Researcher: How can a small protein grip a site where exposed strand backbone and greasy side chains sit among acids and histidines? The target is an SCP domain-containing protein from Aeromonadaceae, and the binder is a 76-residue minibinder.

Target: MRVRLFIWLTWLLAGSVSAADINQALLKAHNAARAEVGAAPLTWSARAESQATGWARVLSQRCDIEHSQGSGFGENLFMGTLGYYDELDGVKSWEDEKRFYSGQPLSRELVPRVGHYTQMIWPVTRELGCATSTCNNIMILVCNYYPPGNYLGEPAW

Starting binder: MASLRYFIEQYLGQLALADDDEDDDEDVRRRRRELYRRVLEIYDETSPDDDPREVRKRIRELAERYGIPLPMKMAQ

Co-folded model of the target and the binder:
Amino acid sequence: MRVRLFIWLTWLLAGSVSAADINQALLKAHNAARAEVGAAPLTWSARAESQATGWARVLSQRCDIEHSQGSGFGENLFMGTLGYYDELDGVKSWEDEKRFYSGQPLSRELVPRVGHYTQMIWPVTRELGCATSTCNNIMILVCNYYPPGNYLGEPAW
Amino acid sequence: MASLRYFIEQYLGQLALADDDEDDDEDVRRRRRELYRRVLEIYDETSPDDDPREVRKRIRELAERYGIPLPMKMAQ
């Protein structure tokens, strides 16, 4: 009887994925992309994470994709059908925009095409924090960046 | 910003690129092509007076009816 209890506990612990594990994976994915272009790595930021957590909760209540206003952070957003997409799929969809970026100065026309990627690699950005929420069967990912990137007229490398 | 049309253009592009995926079965590809056509109609009908949140919601509900898993994204 005691042996069954220990087996059950072992199985439960082995199957758990924590928020800290997800945060580490998101940071690692950003820093891999930054290393490819020679940008210094980001560090995880409690204040960026706090902003992302608050906004992800708002988006979950609205069940919509919309940028926060006036936070002072850069921001990437992703929605995907829960179970088909996870947080790393969100980061990959942002990073894949690199195929359209060749170091051009950003413009209002260019940002919608490459702006997720250019924020990920923005040279002076130092801090990253992300949060995930759900609405219905949809996963919502918010990542916030400080200092914000994507200044119009400036290249990302 | 006035990025509703850019959002729809990005989504149409994502649907078109996914149609080249040989791993999807023909039923999924057929439903995705139909969704593309319906979203293109919405794009052609957009105006500055549209509420972007209502148009995005309409597109999300349409994708659900066709059984095509979302992705949608925005950058700032």
């Amino acid at each position: 009887m005691r042996v069954r209890l220990f087996i059950w506990l072992t199985w439960l612990l082995a199957g758990s994925v924590s928020a800290a594990d997800i945060n580490q994976a998101l940071l690692k994915a950003h820093n891999a992309a930054r290393a490819e272009v020679g940008a210094a790595p980001l560090t995880w930021s409690a204040r960026a994470e706090s902003q992302a957590t608050g906004w992800a909760r708002v988006l979950s209540q609205r069940c919509d994709i919309e940028h926060s206003q006036g936070s002072g952070f850069g921001e990437n957003l992703f929605m995907g059908t829960l179970g088909y997409y996870d947080e790393l799929d969100g980061v990959k969809s942002w990073e894949d925009e690199k195929r359209f970026y060749s170091g051009q100065p950003l413009s209002r026309e260019l940002v919608p095409r490459v702006g997720h990627y250019t924020q990920m690699i923005w040279p002076v950005t130092r801090e990253l924090g992300c949060a995930t929420s759900t609405c219905n069967n949809i996963m919502i990912l918010v990542c916030n960046y400080y200092p914000p990137g994507n200044y119009l007229g400036e290249p990302a490398w | 910003m006035a990025s509703l049309r850019y959002f729809i253009e990005q989504y149409l592009g994502q649907l078109a690129l996914a149609d080249d995926d040989e791993d999807d079965d023909e039923d999924v590809r057929r439903r995705r092509r139909e969704l593309y056509r319906r979203v293109l109609e919405i794009y052609d009908e957009t105006s500055p007076d549209d509420d972007p949140r209502e148009v995005r919601k309409r597109i999300r509900e349409l994708a659900e009816r066709y059984g095509i898993p979302l992705p949608m994204k925005m950058a700032q």

Modeller: The binder's third strand pairs with the backbone of target L77, M79 and T81, while arginines on its second helix meet target D64 and E66. All structures and effects on binding here are computed predictions, not measurements.

Researcher: Each round modifies the current lead, the best design so far. What do R56H, P69I and M74L do?

Modeller: The predicted effect is strongly negative. Originally, R56 forms a salt bridge with target D64, P69 rests against target Y84 and Y85, and M74 nestles among target I65, H67 and L77. The variant cannot be placed reliably. Losing arginine's charge or methionine's flexibility could matter, but the replacements cannot be separated.

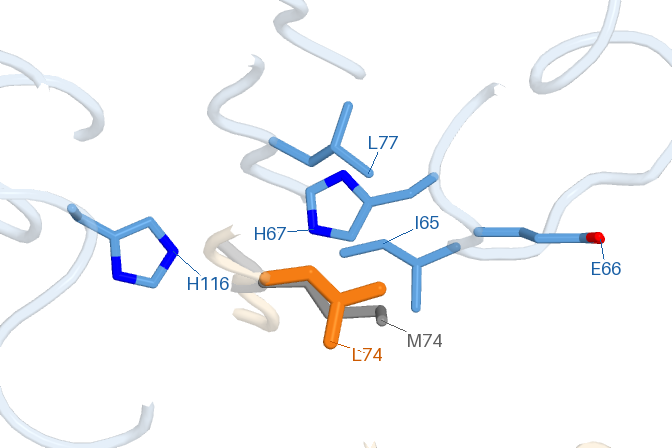
M74L near target I65, H67 and L77, with the old side chain gray, the new one orange and target residues blue. Each close-up shows one of several predicted models, with close polar atoms joined by dashes; the text counts only contacts that most of the models share.

Researcher: What about K57R, P71F and M72F?

Modeller: Their predicted effect is positive, and all three enter the current lead. On the third strand, F71 keeps proline's contacts with target F78 and Y85 and adds S93. F72 retains the backbone bond to target M79 and also leans against that residue. The rings plausibly cover more greasy surface, while helix position 57 makes no lasting contact either way.

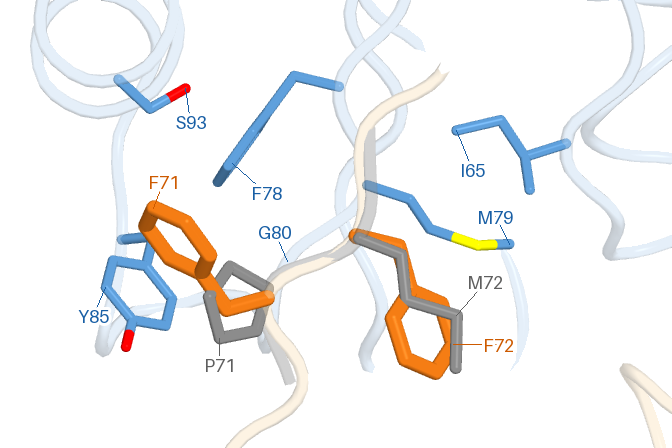
P71F and M72F beside target F78, M79, Y85 and S93.

Researcher: And Q14F, R60K and K73N?

Modeller: This round is negative in the predictions. F14, on the second strand, gains fuller contact with target Y85. However, K60 loses arginine's links to target C63, D64 and M79, touching I138 instead. N73 hydrogen-bonds to target S93 and W94 but gives up the salt bridge to E97. The lost charge pairs may outweigh the gains.

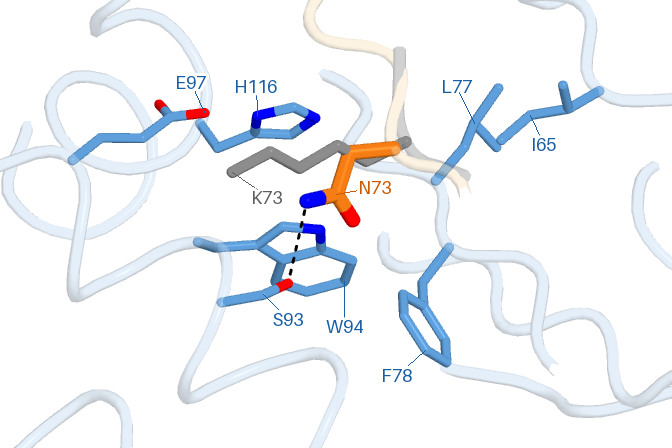
K73N among target S93, W94, E97 and H116.

Researcher: What does A2K do alone?

Modeller: It has a large negative predicted effect. This loop alanine has no persistent target contact, and the lysine variant has no dependable placement, so contacts leave the result unexplained.

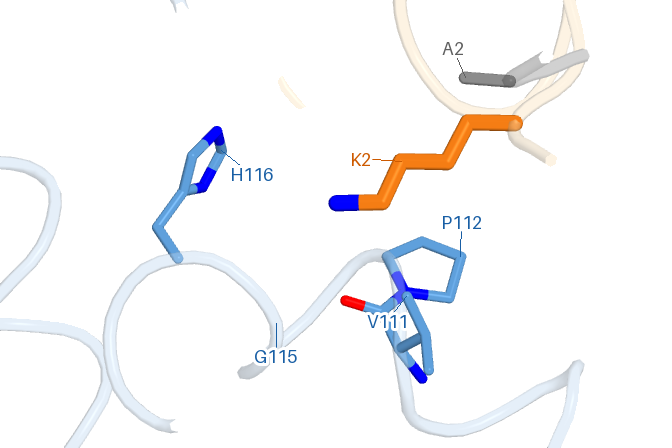
A2K, laid onto the earlier pose, near target V111, P112 and H116.

Researcher: How do Y6L, F7W and Q76H fare?

Modeller: The prediction is negative. On the first strand, L6 loses tyrosine's contact with target P112, while W7 touches target I65 as phenylalanine does. Terminal H76 leaves target H67 for N76, V111, G115 and H116. Those new partners apparently do not compensate for the losses.

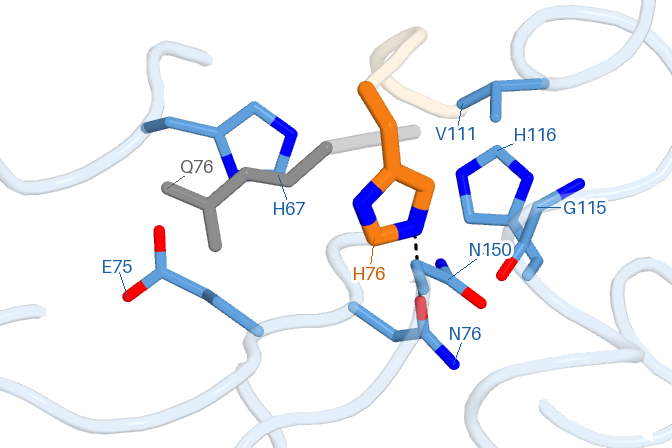
Q76H with target H67, N76, G115 and H116.

Researcher: Suppose Q76H comes with Y6W and K73M?

Modeller: Again the predicted effect is negative. H76 now stays with target H67, and W6 spans target P112 and R113. M73 preserves lysine's packing against target W94 and H116 but cannot form its salt bridge with E97. That suggests the charge matters, though it is not isolated here.

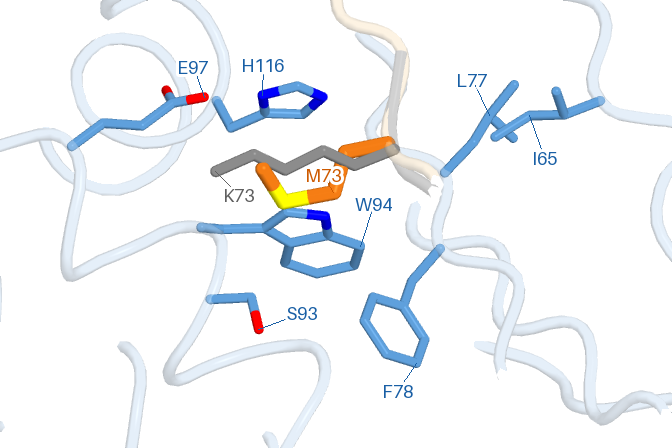
K73M beside target W94, E97 and H116.

Researcher: What happens with F72W?

Modeller: The computed effect is sharply negative. F72 lies against target M79 within the paired strand, whereas the tryptophan variant finds no trustworthy position. The larger ring may not fit there.

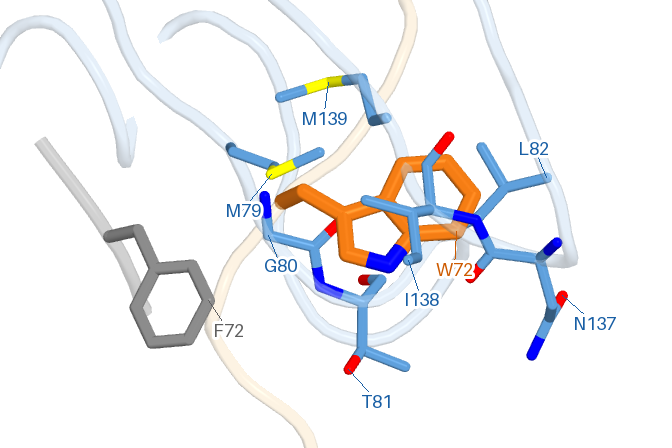
F72W, overlaid on the earlier pose, near target M79, T81 and I138.

Researcher: And L70F, on the same strand?

Modeller: Its predicted effect is positive, so it joins the current lead. Both residues bond through their backbone to target T81 and touch target I138, so the ring may simply fit that hydrophobic surface better. Elsewhere, binder P69, M74 and Q76 gain contacts with target T81, E66 and N150 respectively, while binder F7 leaves target I65.

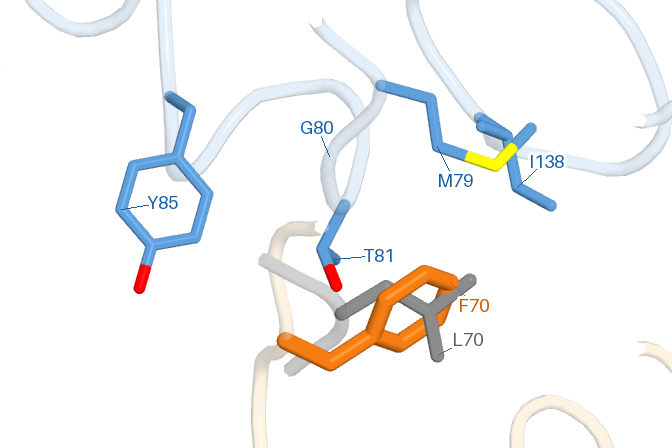
L70F next to target T81 and I138.

Researcher: What follows from Q10R?

Modeller: A strongly negative predicted effect. The loop glutamine has no regular partner, while arginine touches target P112 and bonds to its backbone. Meanwhile, binder R53 and R56 lose salt bridges with target E66, so a local gain may come at a distant cost.

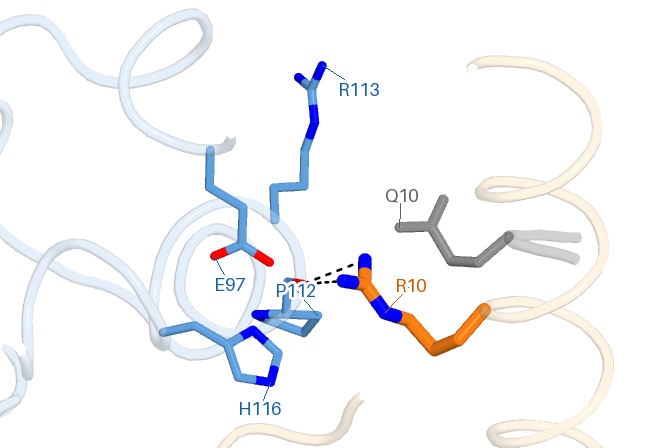
Q10R near target P112 and R113.

Researcher: How about P69T, just before the third strand?

Modeller: The prediction is heavily negative. Threonine keeps proline's contacts with target T81 and Y84, although binder M74 and Q76 lose contacts with target E66 and S68. Local contacts explain little; perhaps proline's rigidity helps set the strand's course.

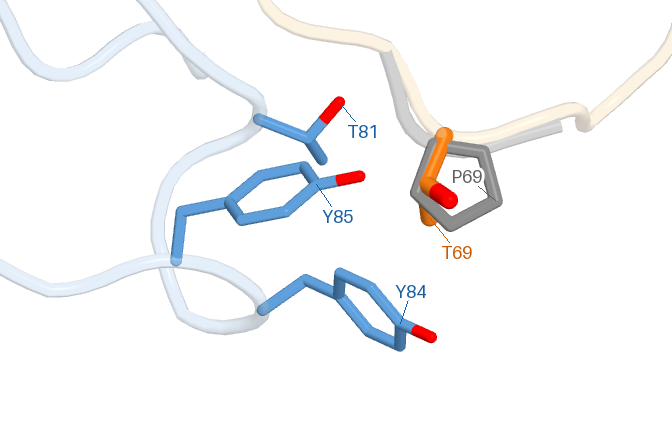
P69T beside target T81, Y84 and Y85.

Researcher: What do Q14M, P69I and F72L give?

Modeller: Together their predicted effect is very negative, with no credible bound arrangement. In the current lead, Q14 grazes target Y85, P69 meets target T81 and Y84, and F72 covers target M79. Losing either the proline or the aromatic ring could contribute.

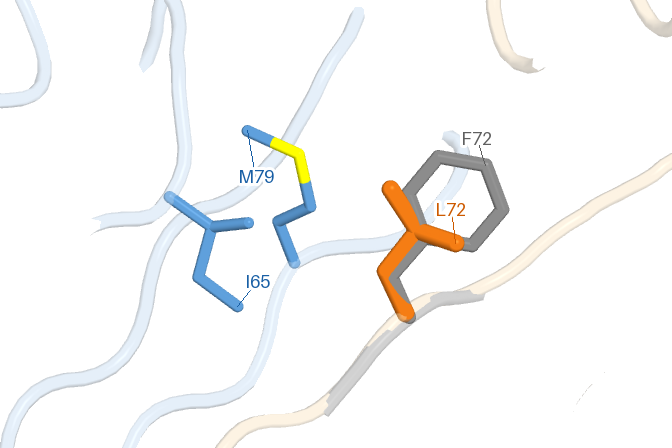
F72L with target I65 and M79.

Researcher: And Y6Q, M74Y and Q76Y?

Modeller: This round's predicted effect is strongly negative. The binder sits differently: Y74 pairs with target M79 instead of L77, and Y76 takes over methionine's place by target I65, H67 and L77. The strand thus appears to slip by two residues. Q6 also loses tyrosine's bonds to target P112 and R113.

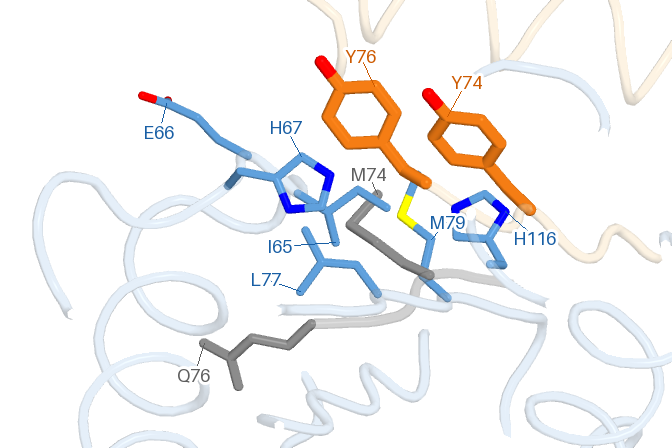
Q76Y and M74Y near target I65, L77 and M79, with the old binder laid onto the new pose.

Researcher: What comes of R56P, F70A and Q76S?

Modeller: The modelled effect is large and negative, and the binder's position becomes uncertain. The replacements remove the charge facing target D64 and E66, the ring against target I138, and the glutamine beside target H67 and E75. Proline may also disrupt the second helix.

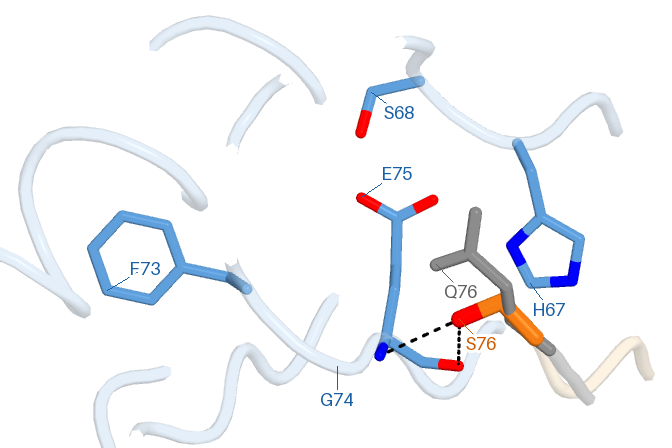
Q76S near target H67, S68 and E75.

Researcher: What about I8E, L35A and A75S?

Modeller: The predicted effect is positive, and all three pass into the current lead. In the terminal loop, S75 keeps alanine's contacts with target H67, G115 and H116 and adds a hydrogen bond to the backbone of target V111. First-strand E8 now brushes target P112 and R113, while helix position 35 still has no stable partner. Binder M1 gains contact with target D89 and S93, and binder R53 loses target E66. The new hydroxyl is a plausible contributor, but it is not tested alone.

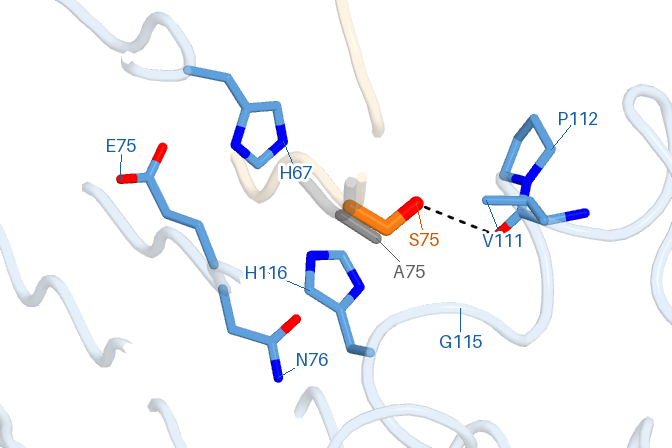
A75S among target H67, V111, G115 and H116.

Researcher: How do F71W, K73Q and S75N compare?

Modeller: They come out negative in the predictions. W71 touches the same residues as phenylalanine. Q73 trades the salt bridge to target E97 for a hydrogen bond, and N75 loses target V111, G115 and H116, keeping only H67. Asparagine may be too bulky for that spot.

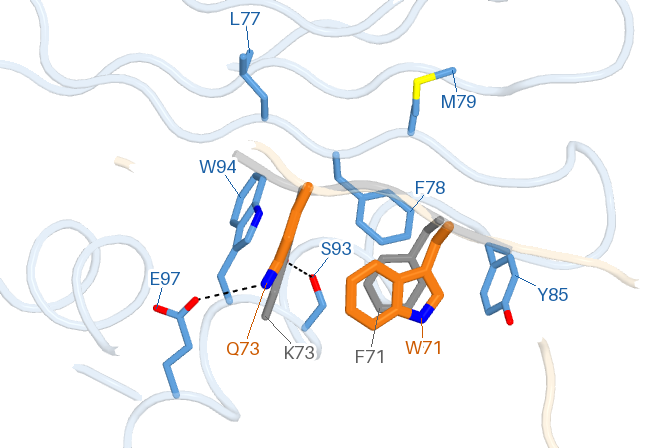
K73Q and F71W with target F78, Y85, S93 and E97.

Researcher: And A18G, F72M and S75A?

Modeller: Their predicted effect is strongly negative. Second-strand G18 loses alanine's contact with target Y84, and A75 loses serine's bond to target V111. M72 keeps phenylalanine's partners, target I65 and M79, but the binder shifts. Several losses may be adding up.

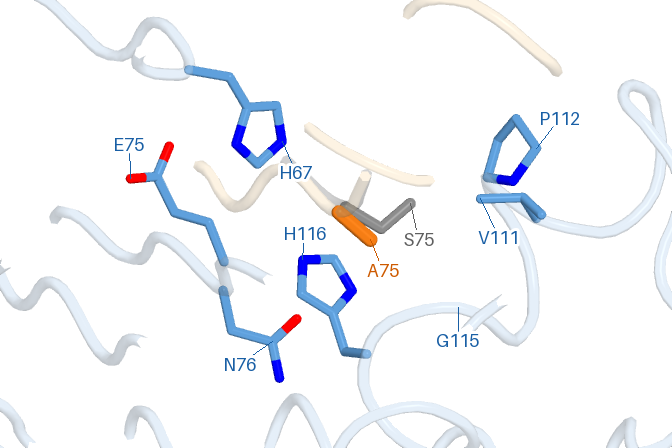
S75A beside target H67, V111 and H116.

Researcher: Which design is best overall?

Modeller: The one carrying I8E, L35A, K57R, L70F, P71F, M72F and A75S. Its predicted improvement over the start is large, and its interface is modelled with confidence.

Final binder: MASLRYFEEQYLGQLALADDDEDDDEDVRRRRREAYRRVLEIYDETSPDDDPREVRRRIRELAERYGIPFFFKMSQ

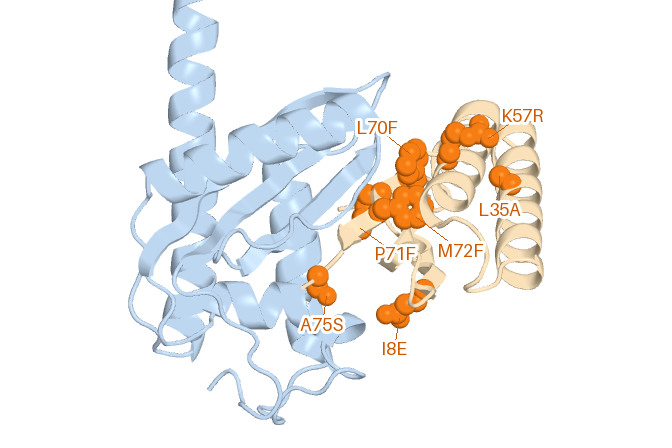
The final complex, with the target pale blue, the binder pale orange and side chains changed from the start as orange spheres.

Researcher: So what does this target want from a binder?

Modeller: The predictions favor a strand at binder positions 70 to 74 paired with target L77, M79 and T81. They favor proline at 69, then phenylalanines at 70, 71 and 72, facing target I138, F78 and M79 respectively. Single replacements support the choices at 69, 70 and 72. Grouped replacements suggest keeping lysine at 73 for target E97, flexible methionine at 74, a small hydroxyl side chain at 75, and arginine at 56 for target D64.

The predictions disfavor threonine at 69, tryptophan at 72, lysine at 2 and arginine at 10. Less certainly, they argue against removing the charge at 73 or placing tyrosines at 74 and 76, which may draw the strand out of register.